# Shaping a Minibinder for a Brachybacterium Secreted Protein

The target is a large secreted protein from Brachybacterium, and the sequence used here may represent one domain of it. Its binding site combines strands and loops, presenting tryptophans, small residues with accessible backbone, and several charged side chains.

Target sequence: MLLVAVLAGCSTDNRYTDQGDQLPRSDLSHARPISWNEVEIVDDTHLRVTFWSGVDGCWGHDIEVDETTSAVTISLVTGAIPRAWEGCDGLAVEHTTLVEIAEPLGGRKIVDGNAE

Starting binder, 76 residues: RRRRVYDFLFRLLDPRVDEVLEAEFRAFLDENGVPDFLRESLDIARAYRAAESRDDRIEYFQEAFELAQRILRAAR

Backbone model:
Amino acid sequence: MLLVAVLAGCSTDNRYTDQGDQLPRSDLSHARPISWNEVEIVDDTHLRVTFWSGVDGCWGHDIEVDETTSAVTISLVTGAIPRAWEGCDGLAVEHTTLVEIAEPLGGRKIVDGNAE
Amino acid sequence: RRRRVYDFLFRLLDPRVDEVLEAEFRAFLDENGVPDFLRESLDIARAYRAAESRDDRIEYFQEAFELAQRILRAAR
Repeated sequence: MLLVAVLAGCSTDNRYTDQGDQLPRSDLSHARPISWNEVEIVDDTHLRVTFWSGVDGCWGHDIEVDETTSAVTISLVTGAIPRAWEGCDGLAVEHTTLVEIAEPLGGRKIVDGNAE
Repeated sequence: RRRRVYDFLFRLLDPRVDEVLEAEFRAFLDENGVPDFLRESLDIARAYRAAESRDDRIEYFQEAFELAQRILRAAR
């Protein structure tokens, strides 16, 4: 029991939906903001965002969503997975993530919080 | 497409990079009106390949992503 709790980092891999969307995580090291590439409206409360990051198993992301009456703002960070094994390739890989919003999208625009 | 910026830049991080890739990247940057990014790109790639610690490699990798974003914003 206690030893299992000490090894909480045993599962370092990203988690995914059945459709292959990478789930966010909050334990990233060297996290930095990024802009995302594309967004797809999956349904009135789910958006699929496409972004570039590193190879799976080495890099992950986190998401901040801010909703107002006129806009849904999505801000991503990417960073290294803690305790990822050495030998991670320096490749850029395109990923998707599924974003659930609290209110139906309606006519609101979708904004990249890190776009300049 | 945005994929080309990421493909060129991150292939430079590979220690097997050759002069053909660098020349292609230079031409790509020139064609897109952002030739000044070449030196910074090569500097980051060289630093990444030379890094001996995990923390330094992570930092340079993130710098490469930030550079890609800057190139995309600047390119027309």

The binder engages this site with two helices. On helix 1, Arg3 forms a salt bridge with target Glu94, while Tyr6 and Phe10 rest against target Ala92. On helix 4, Ile58, Phe61 and Gln62 gather around target Trp59, Phe65 lies against target Trp52, and Glu66 pairs with target Arg32.

All structures and effects are computed rather than measured, with each outcome drawn from a comparison of predicted interfaces. Every design is made from, and judged against, the best one so far, called the current lead.

## The start of helix 1

Design 1 makes two replacements, Arg2 to Glu in helix 1 and Asn32 to Leu in helix 2, and is predicted to strengthen binding. Arg2 simply leans on target Asn37, whereas Glu2 also hydrogen bonds to it, despite lying near the like charge of target Glu94. Binder position 32 has no lasting contact in either form, although leucine generally suits a helix better than asparagine. Either replacement could be responsible, and both are carried forward.

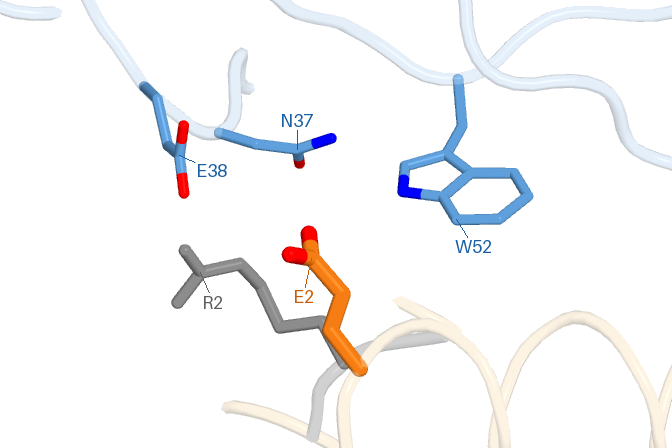
Arg2 to Glu beside target Asn37, Glu38 and Trp52, with the old side chain gray, the new one orange and target residues blue. Throughout, dashed lines are the polar contacts of just the one model drawn; some don't hold up in repeat predictions, and the text doesn't count them.

## Helix 4 and the loop bearing target His30 and Arg32

Design 2 changes Glu63 to Asp in helix 4, which is predicted to strengthen binding. The glutamate only grazes target Arg32, but the aspartate forms a salt bridge with it, and binder Glu59 gains hydrogen bonds to target His30 and Arg32. Since the charge is unchanged, the shorter side chain probably positions it better. This design becomes the current lead.

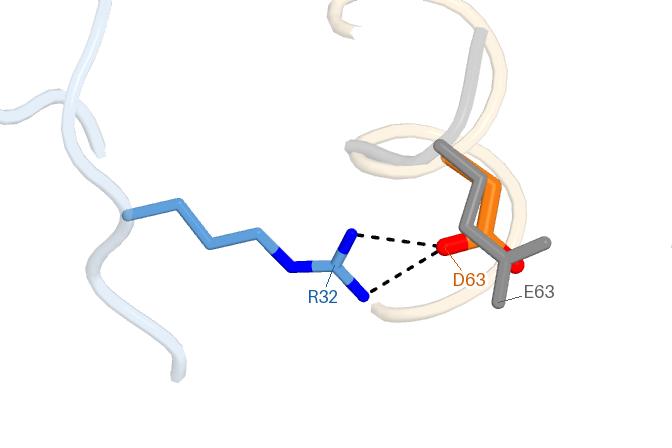
Glu63 to Asp beside target Arg32.

Design 3 combines Ile58 to Leu with Glu66 to Arg, and predicted binding weakens. Leucine touches the same target residues as isoleucine: His30, Trp59 and Ala80. Arg66, however, gives up the salt bridge to target Arg32, and the bridge from binder Asp63 disappears too. Repulsion between the arginines is a plausible cause, though a cost from leucine's different shape cannot be excluded.

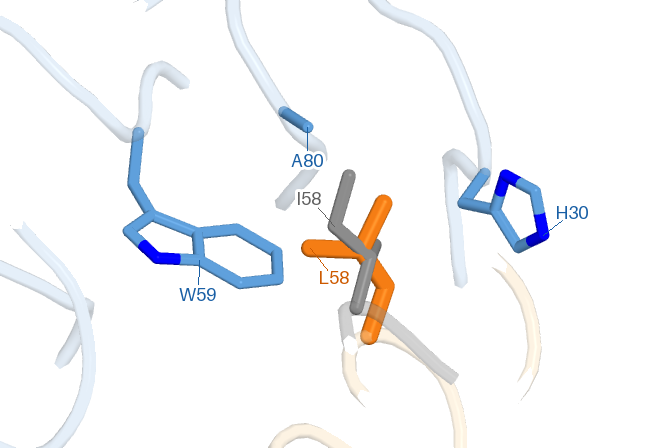
Ile58 to Leu among target His30, Trp59 and Ala80.

In design 4, Glu59 to Ala and Gln62 to Ser are together predicted to weaken binding. Ala59 keeps a backbone hydrogen bond to target Arg32 but loses the salt bridge, along with the hydrogen bond to target His30. Gln62 bonds to the target backbone at His30 and Thr78 and lies against target Trp59, contacts that serine appears too short to make. Neither replacement is kept.

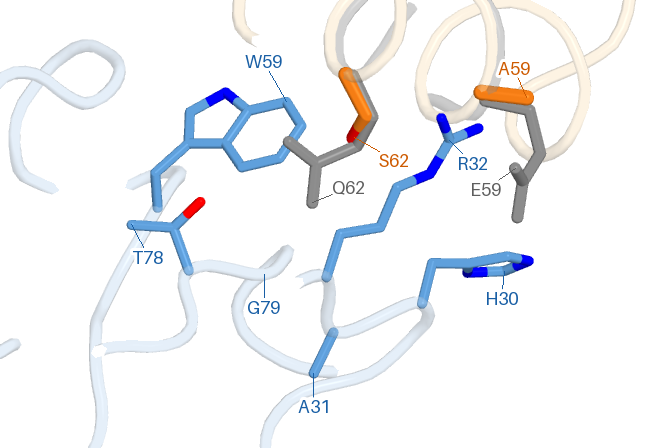
Gln62 to Ser and Glu59 to Ala, with target His30, Arg32, Trp59 and Thr78.

Design 5 changes only Gln62 to Met, and the prediction is weaker binding. Methionine has a similar reach and touches target Arg32, Trp59 and Thr78, but it cannot reproduce the amide's hydrogen bonds to the target backbone. This suggests that filling the space is not enough, because the polar groups lining it need a partner.

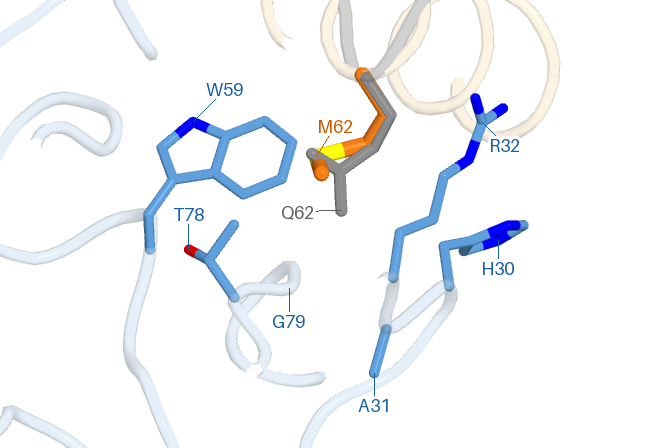
Gln62 to Met among target His30, Arg32, Trp59 and Thr78.

Design 6 alters opposite ends of helix 4, with Asp55 to Ser and Arg73 to Asn. Binding is predicted to weaken. Ser55 still hydrogen bonds to target His30 but no longer nestles against it, and binder Glu59 loses its bond to that histidine. Asn73 scarcely reaches target Glu116, on which the arginine rests. Shortening either side chain could account for the result.

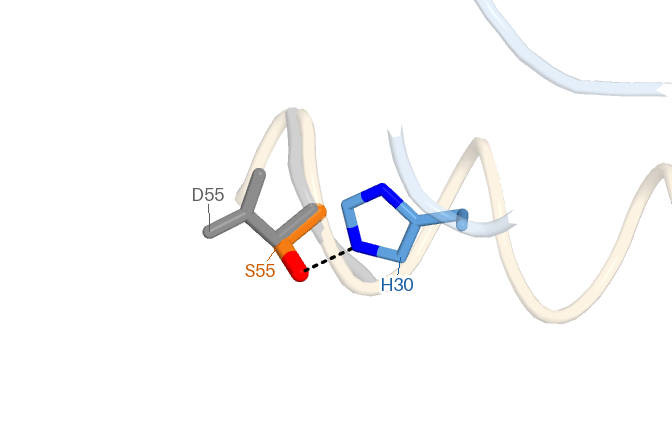
Asp55 to Ser beside target His30.

Design 7, carrying Glu59 to Lys and Glu66 to Leu, is predicted to weaken binding. Both glutamates form salt bridges with target Arg32, which their replacements merely brush. The hydrogen bonds from binder Glu59 to target His30 and from binder Gln62 to target Thr78 also vanish. A less acidic helix face probably suits the target arginine less well, and design 2 remains the current lead.

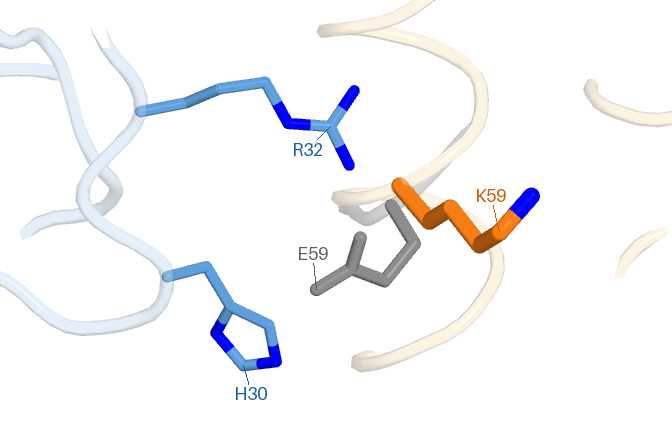
Glu59 to Lys near target His30 and Arg32.

## The contact face of helix 1

Design 8 pairs Glu2 to Arg with Phe10 to Leu and is predicted to weaken binding greatly. Arg2 stays against target Asn37, but neighboring binder Arg3 loses its salt bridge to target Glu94. Leu10 touches target Gly90 and Leu91 in addition to Ala92, the phenylalanine's partner. Touching more residues evidently need not mean fitting them better.

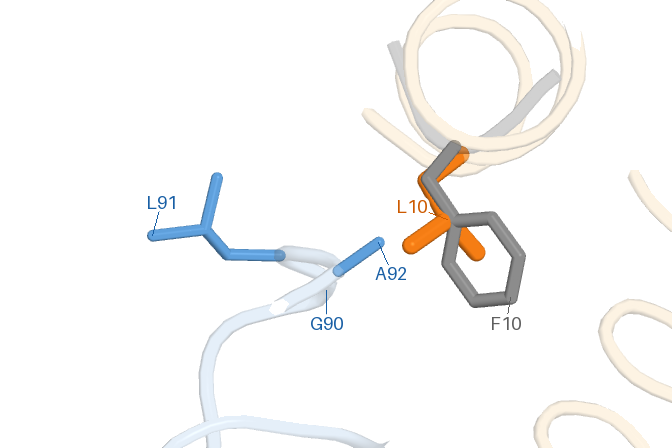
Phe10 to Leu beside target Gly90, Leu91 and Ala92.

Design 9 makes the Glu2 to Arg replacement alone, leaving predicted binding about the same. Arg2 lies against target Asn37 and Trp52 and removes the like-charge pairing with target Glu94, without clear benefit, so Glu2 stays. The comparison points to Phe10 to Leu as the main liability in design 8, perhaps through loss of the broad ring. It also hints that Leu32 contributes to the gain in design 1.

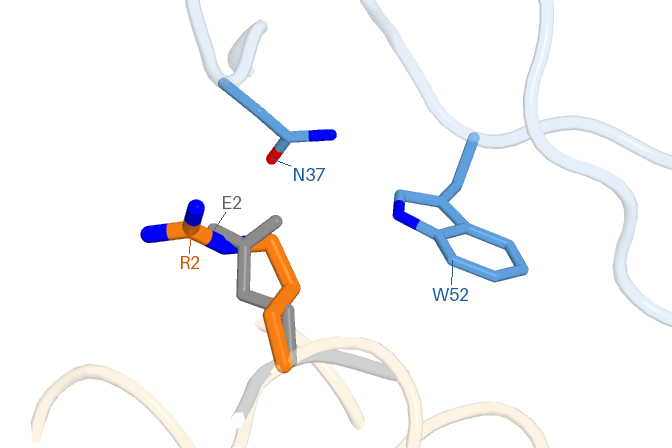
Glu2 to Arg beside target Asn37 and Trp52.

## Helix 4 and the target's tryptophans

Design 10 introduces Phe61 to Pro and Arg73 to His, and predicted binding weakens sharply. In the current lead, Phe61 covers target Gly54, Trp59 and Gly90, while Arg73 meets target Glu116. The new binder cannot be placed reliably, so its contacts are unknown. Proline probably disrupts helix 4 as well as removing the ring, although its effect is not separated from the histidine's.

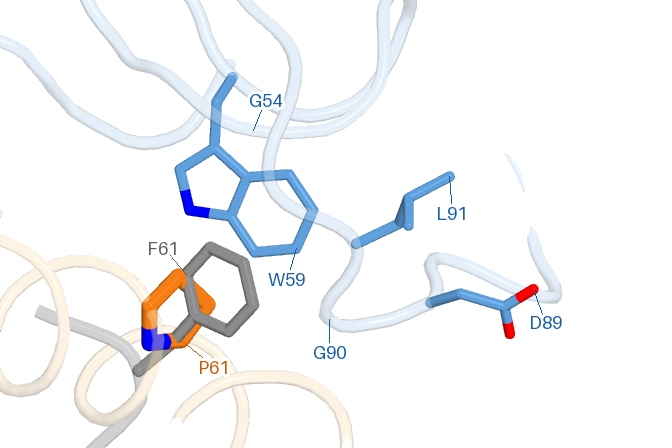
Phe61 to Pro, with target Gly54, Trp59 and Gly90.

In design 11, Phe61 to Tyr is predicted to weaken binding. The ring keeps its contacts with target Gly54, Trp59 and Gly90 and adds a hydrogen bond to the backbone of target Leu91, so the contacts alone do not explain the result. Burying the hydroxyl may cost more in lost interactions with water than the new bond repays.

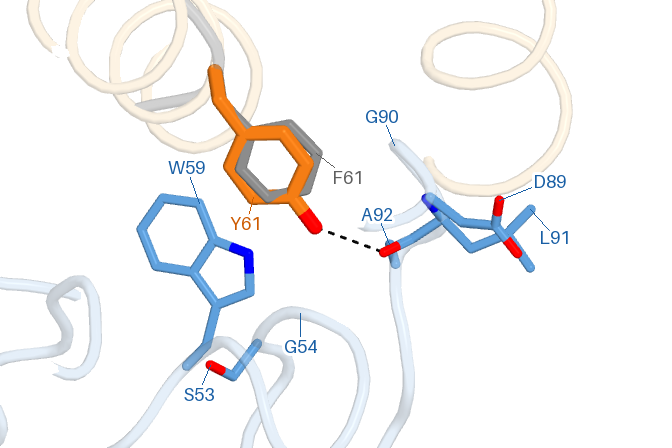
Phe61 to Tyr among target Gly54, Trp59, Gly90 and Leu91.

Design 12 combines Phe61 to His with Phe65 to Tyr. The pair is predicted to weaken binding. The smaller, more polar His61 loses contact with target Gly54. Tyr65 stays against target Trp52, Ser53 and Ala92 and gains hydrogen bonds to the target backbone at Ser53 and Gly54. Neither replacement is isolated, but together with design 11 the result suggests that this patch prefers nonpolar side chains.

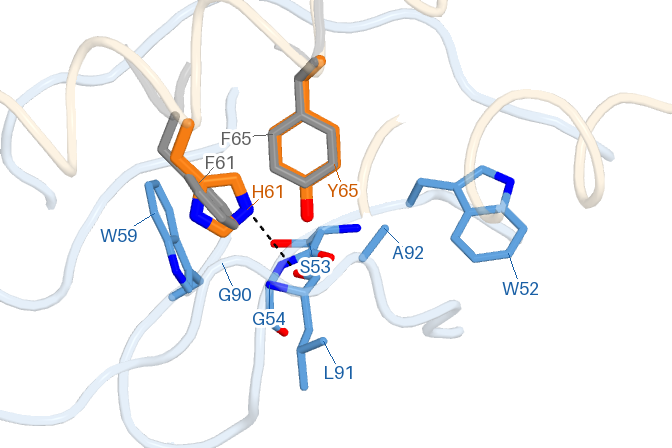
Phe65 to Tyr and Phe61 to His, with target Trp52, Ser53, Gly54 and Trp59.

Design 13 combines Arg57 to Gln with Phe65 to Met, and predicted binding strengthens. Arg57 has no persistent partner, whereas Gln57 settles against target Trp85. Met65 preserves the contacts with target Trp52, Ser53 and Ala92. Elsewhere, binder Phe61 gains contact with target Leu91, and binder Gln69 leaves target Ile34. The benefit may come from the new tryptophan contact, methionine's flexibility, or both. This design becomes the current lead.

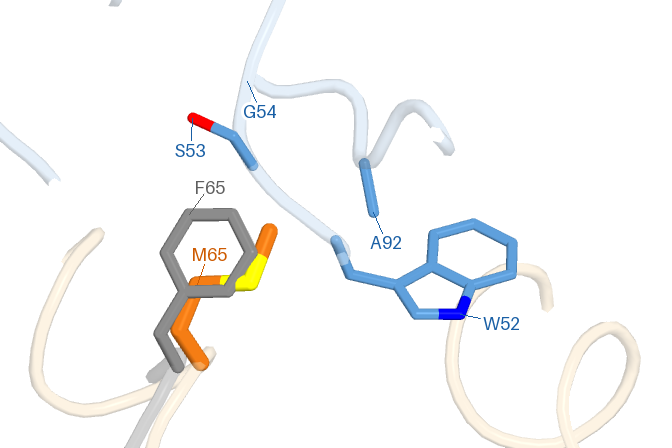
Phe65 to Met beside target Trp52, Ser53, Gly54 and Ala92.

## Helix 3 and the interface rim

Design 14 changes Val17 to Ala in a loop and Tyr48 to Arg in helix 3, with weaker binding predicted. Neither residue at binder position 17 holds a target contact. Tyr48 skims target Cys88 and Gly90, and arginine skims only the glycine. Such small differences explain little, and either replacement might instead disturb the binder's own packing.

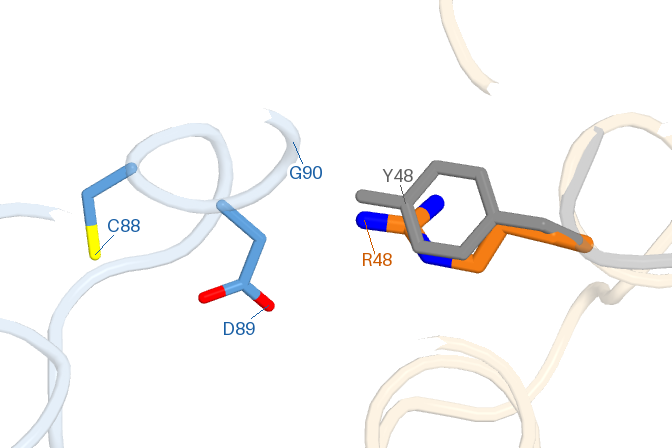
Tyr48 to Arg near target Cys88, Asp89 and Gly90.

Design 15 makes two helix 4 replacements, Arg54 to Asn and Glu59 to Asn, and predicted binding is essentially unchanged. Asn54 maintains the contact with target Trp85. Asn59 trades the salt bridge with target Arg32 for a hydrogen bond, while both it and binder Asp55 lose hold of target His30. A neutral polar residue thus seems tolerable at position 59, at least in this pairing. The current lead stands.

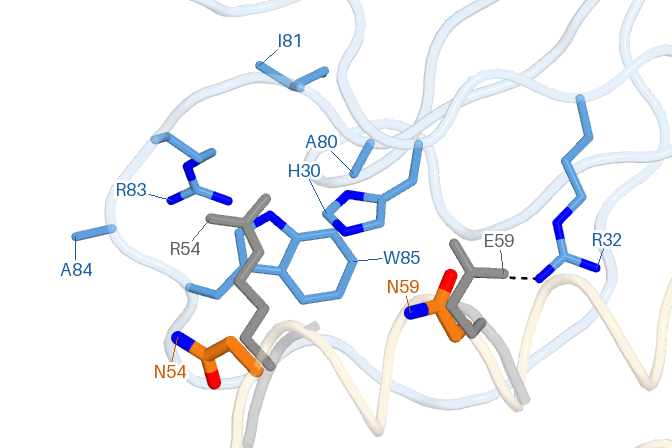
Glu59 to Asn and Arg54 to Asn, with target His30, Arg32 and Trp85.

In design 16, Tyr48 to Leu is predicted to weaken binding greatly. The faint contacts with target Cys88 and Gly90 disappear. Helix 4 also suffers: Glu59 loses its hydrogen bond to target His30 and its salt bridge to target Arg32, and Gln62 loses its bond to target Thr78. These indirect losses suggest that the tyrosine helps hold the binding helix in position.

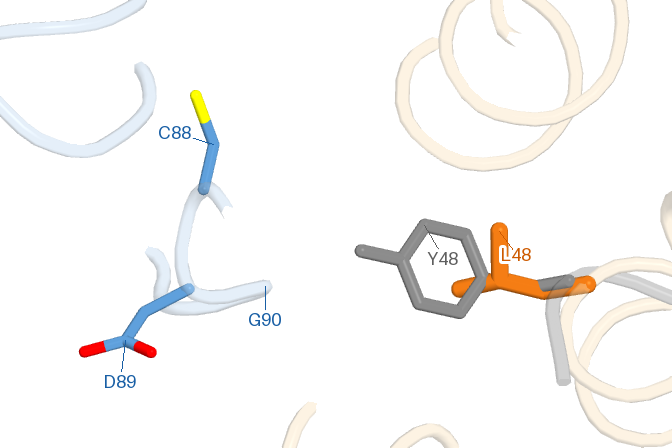
Tyr48 to Leu near target Cys88, Asp89 and Gly90.

Design 17 changes Tyr6 to Trp in helix 1, with no appreciable effect on predicted binding. The larger ring meets the same target residues, Trp52 and Ala92. Binder Met65 shifts from target Trp52 to Ile34, binder Glu2 leaves target Trp52, and binder Arg73 gains a salt bridge with target Glu116. Gains and losses appear to balance, and Tyr6 is retained.

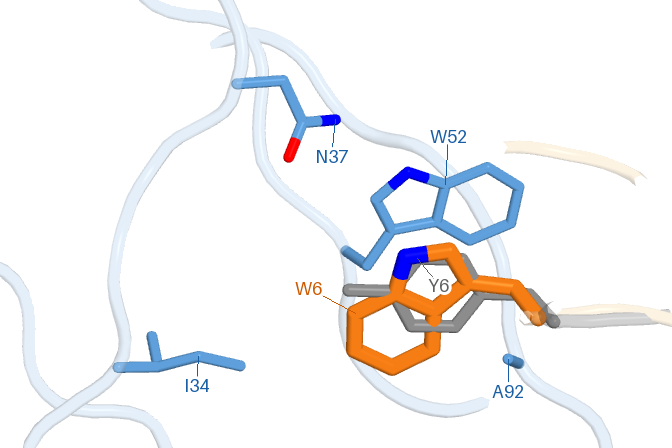
Tyr6 to Trp among target Ile34, Asn37, Trp52 and Ala92.

Design 18 joins Tyr48 to Leu with a loop replacement, Glu52 to Lys, and is predicted to weaken binding. Leu48 again loses the tyrosine's light contacts, and binder Glu59 loses its bonds to target His30 and Arg32. The decline is smaller than in design 16, so lysine may partly compensate. The contacts do not show how, since binder position 52 engages the target in neither form.

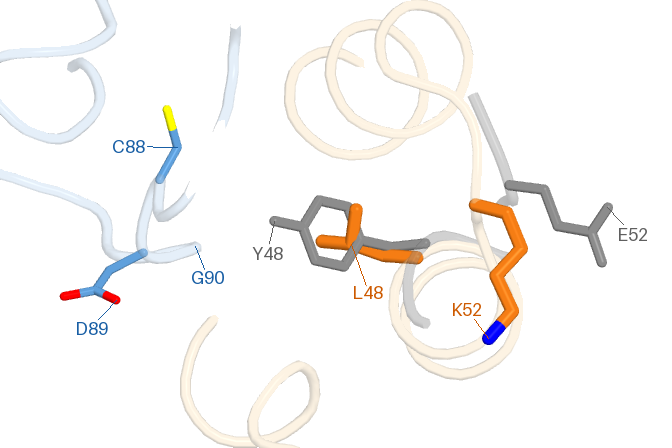
Tyr48 to Leu and Glu52 to Lys, with target Cys88, Asp89 and Gly90.

## The whole interface

The best design overall is design 13, which is predicted to bind far more strongly than the starting binder and has a confidently modelled interface. It carries Arg2 to Glu, Asn32 to Leu, Arg57 to Gln, Glu63 to Asp and Phe65 to Met.

Final binder: RERRVYDFLFRLLDPRVDEVLEAEFRAFLDELGVPDFLRESLDIARAYRAAESRDDQIEYFQDAMELAQRILRAAR

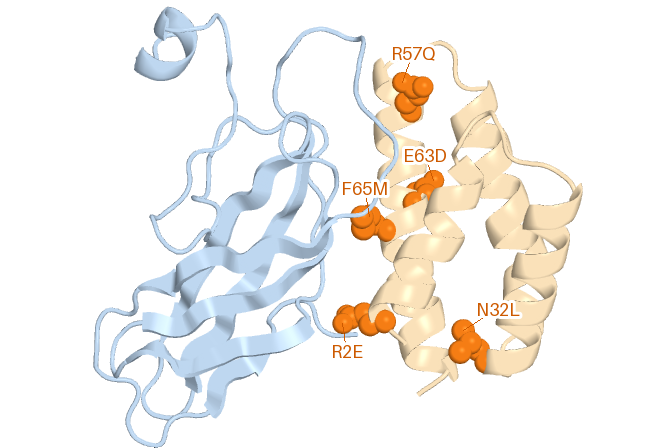
The final complex, with the target pale blue, the binder pale orange and side chains that differ from the start as orange spheres.

For this target, the predictions favor a nonpolar center on helix 4, with Ile58 and Phe61 against target Trp59 and Met65 against target Trp52. Methionine is favored in combination with Gln57, which reaches target Trp85. Helix 1 extends this surface with phenylalanine at position 10 and either tyrosine or tryptophan at position 6, while position 2 accepts either glutamate or arginine.

Beside that center, they favor well-placed polar groups: glutamine at binder position 62 to bond with the target backbone, and Asp63, Glu66 and a hydrogen bond acceptor at position 59 around target Arg32. They disfavor designs that bring positive charge toward that arginine, shorten Gln62 or remove its amide, or put proline or a polar ring at position 61. They also favor keeping binder Tyr48, which appears to support the interface while making hardly any contact of its own.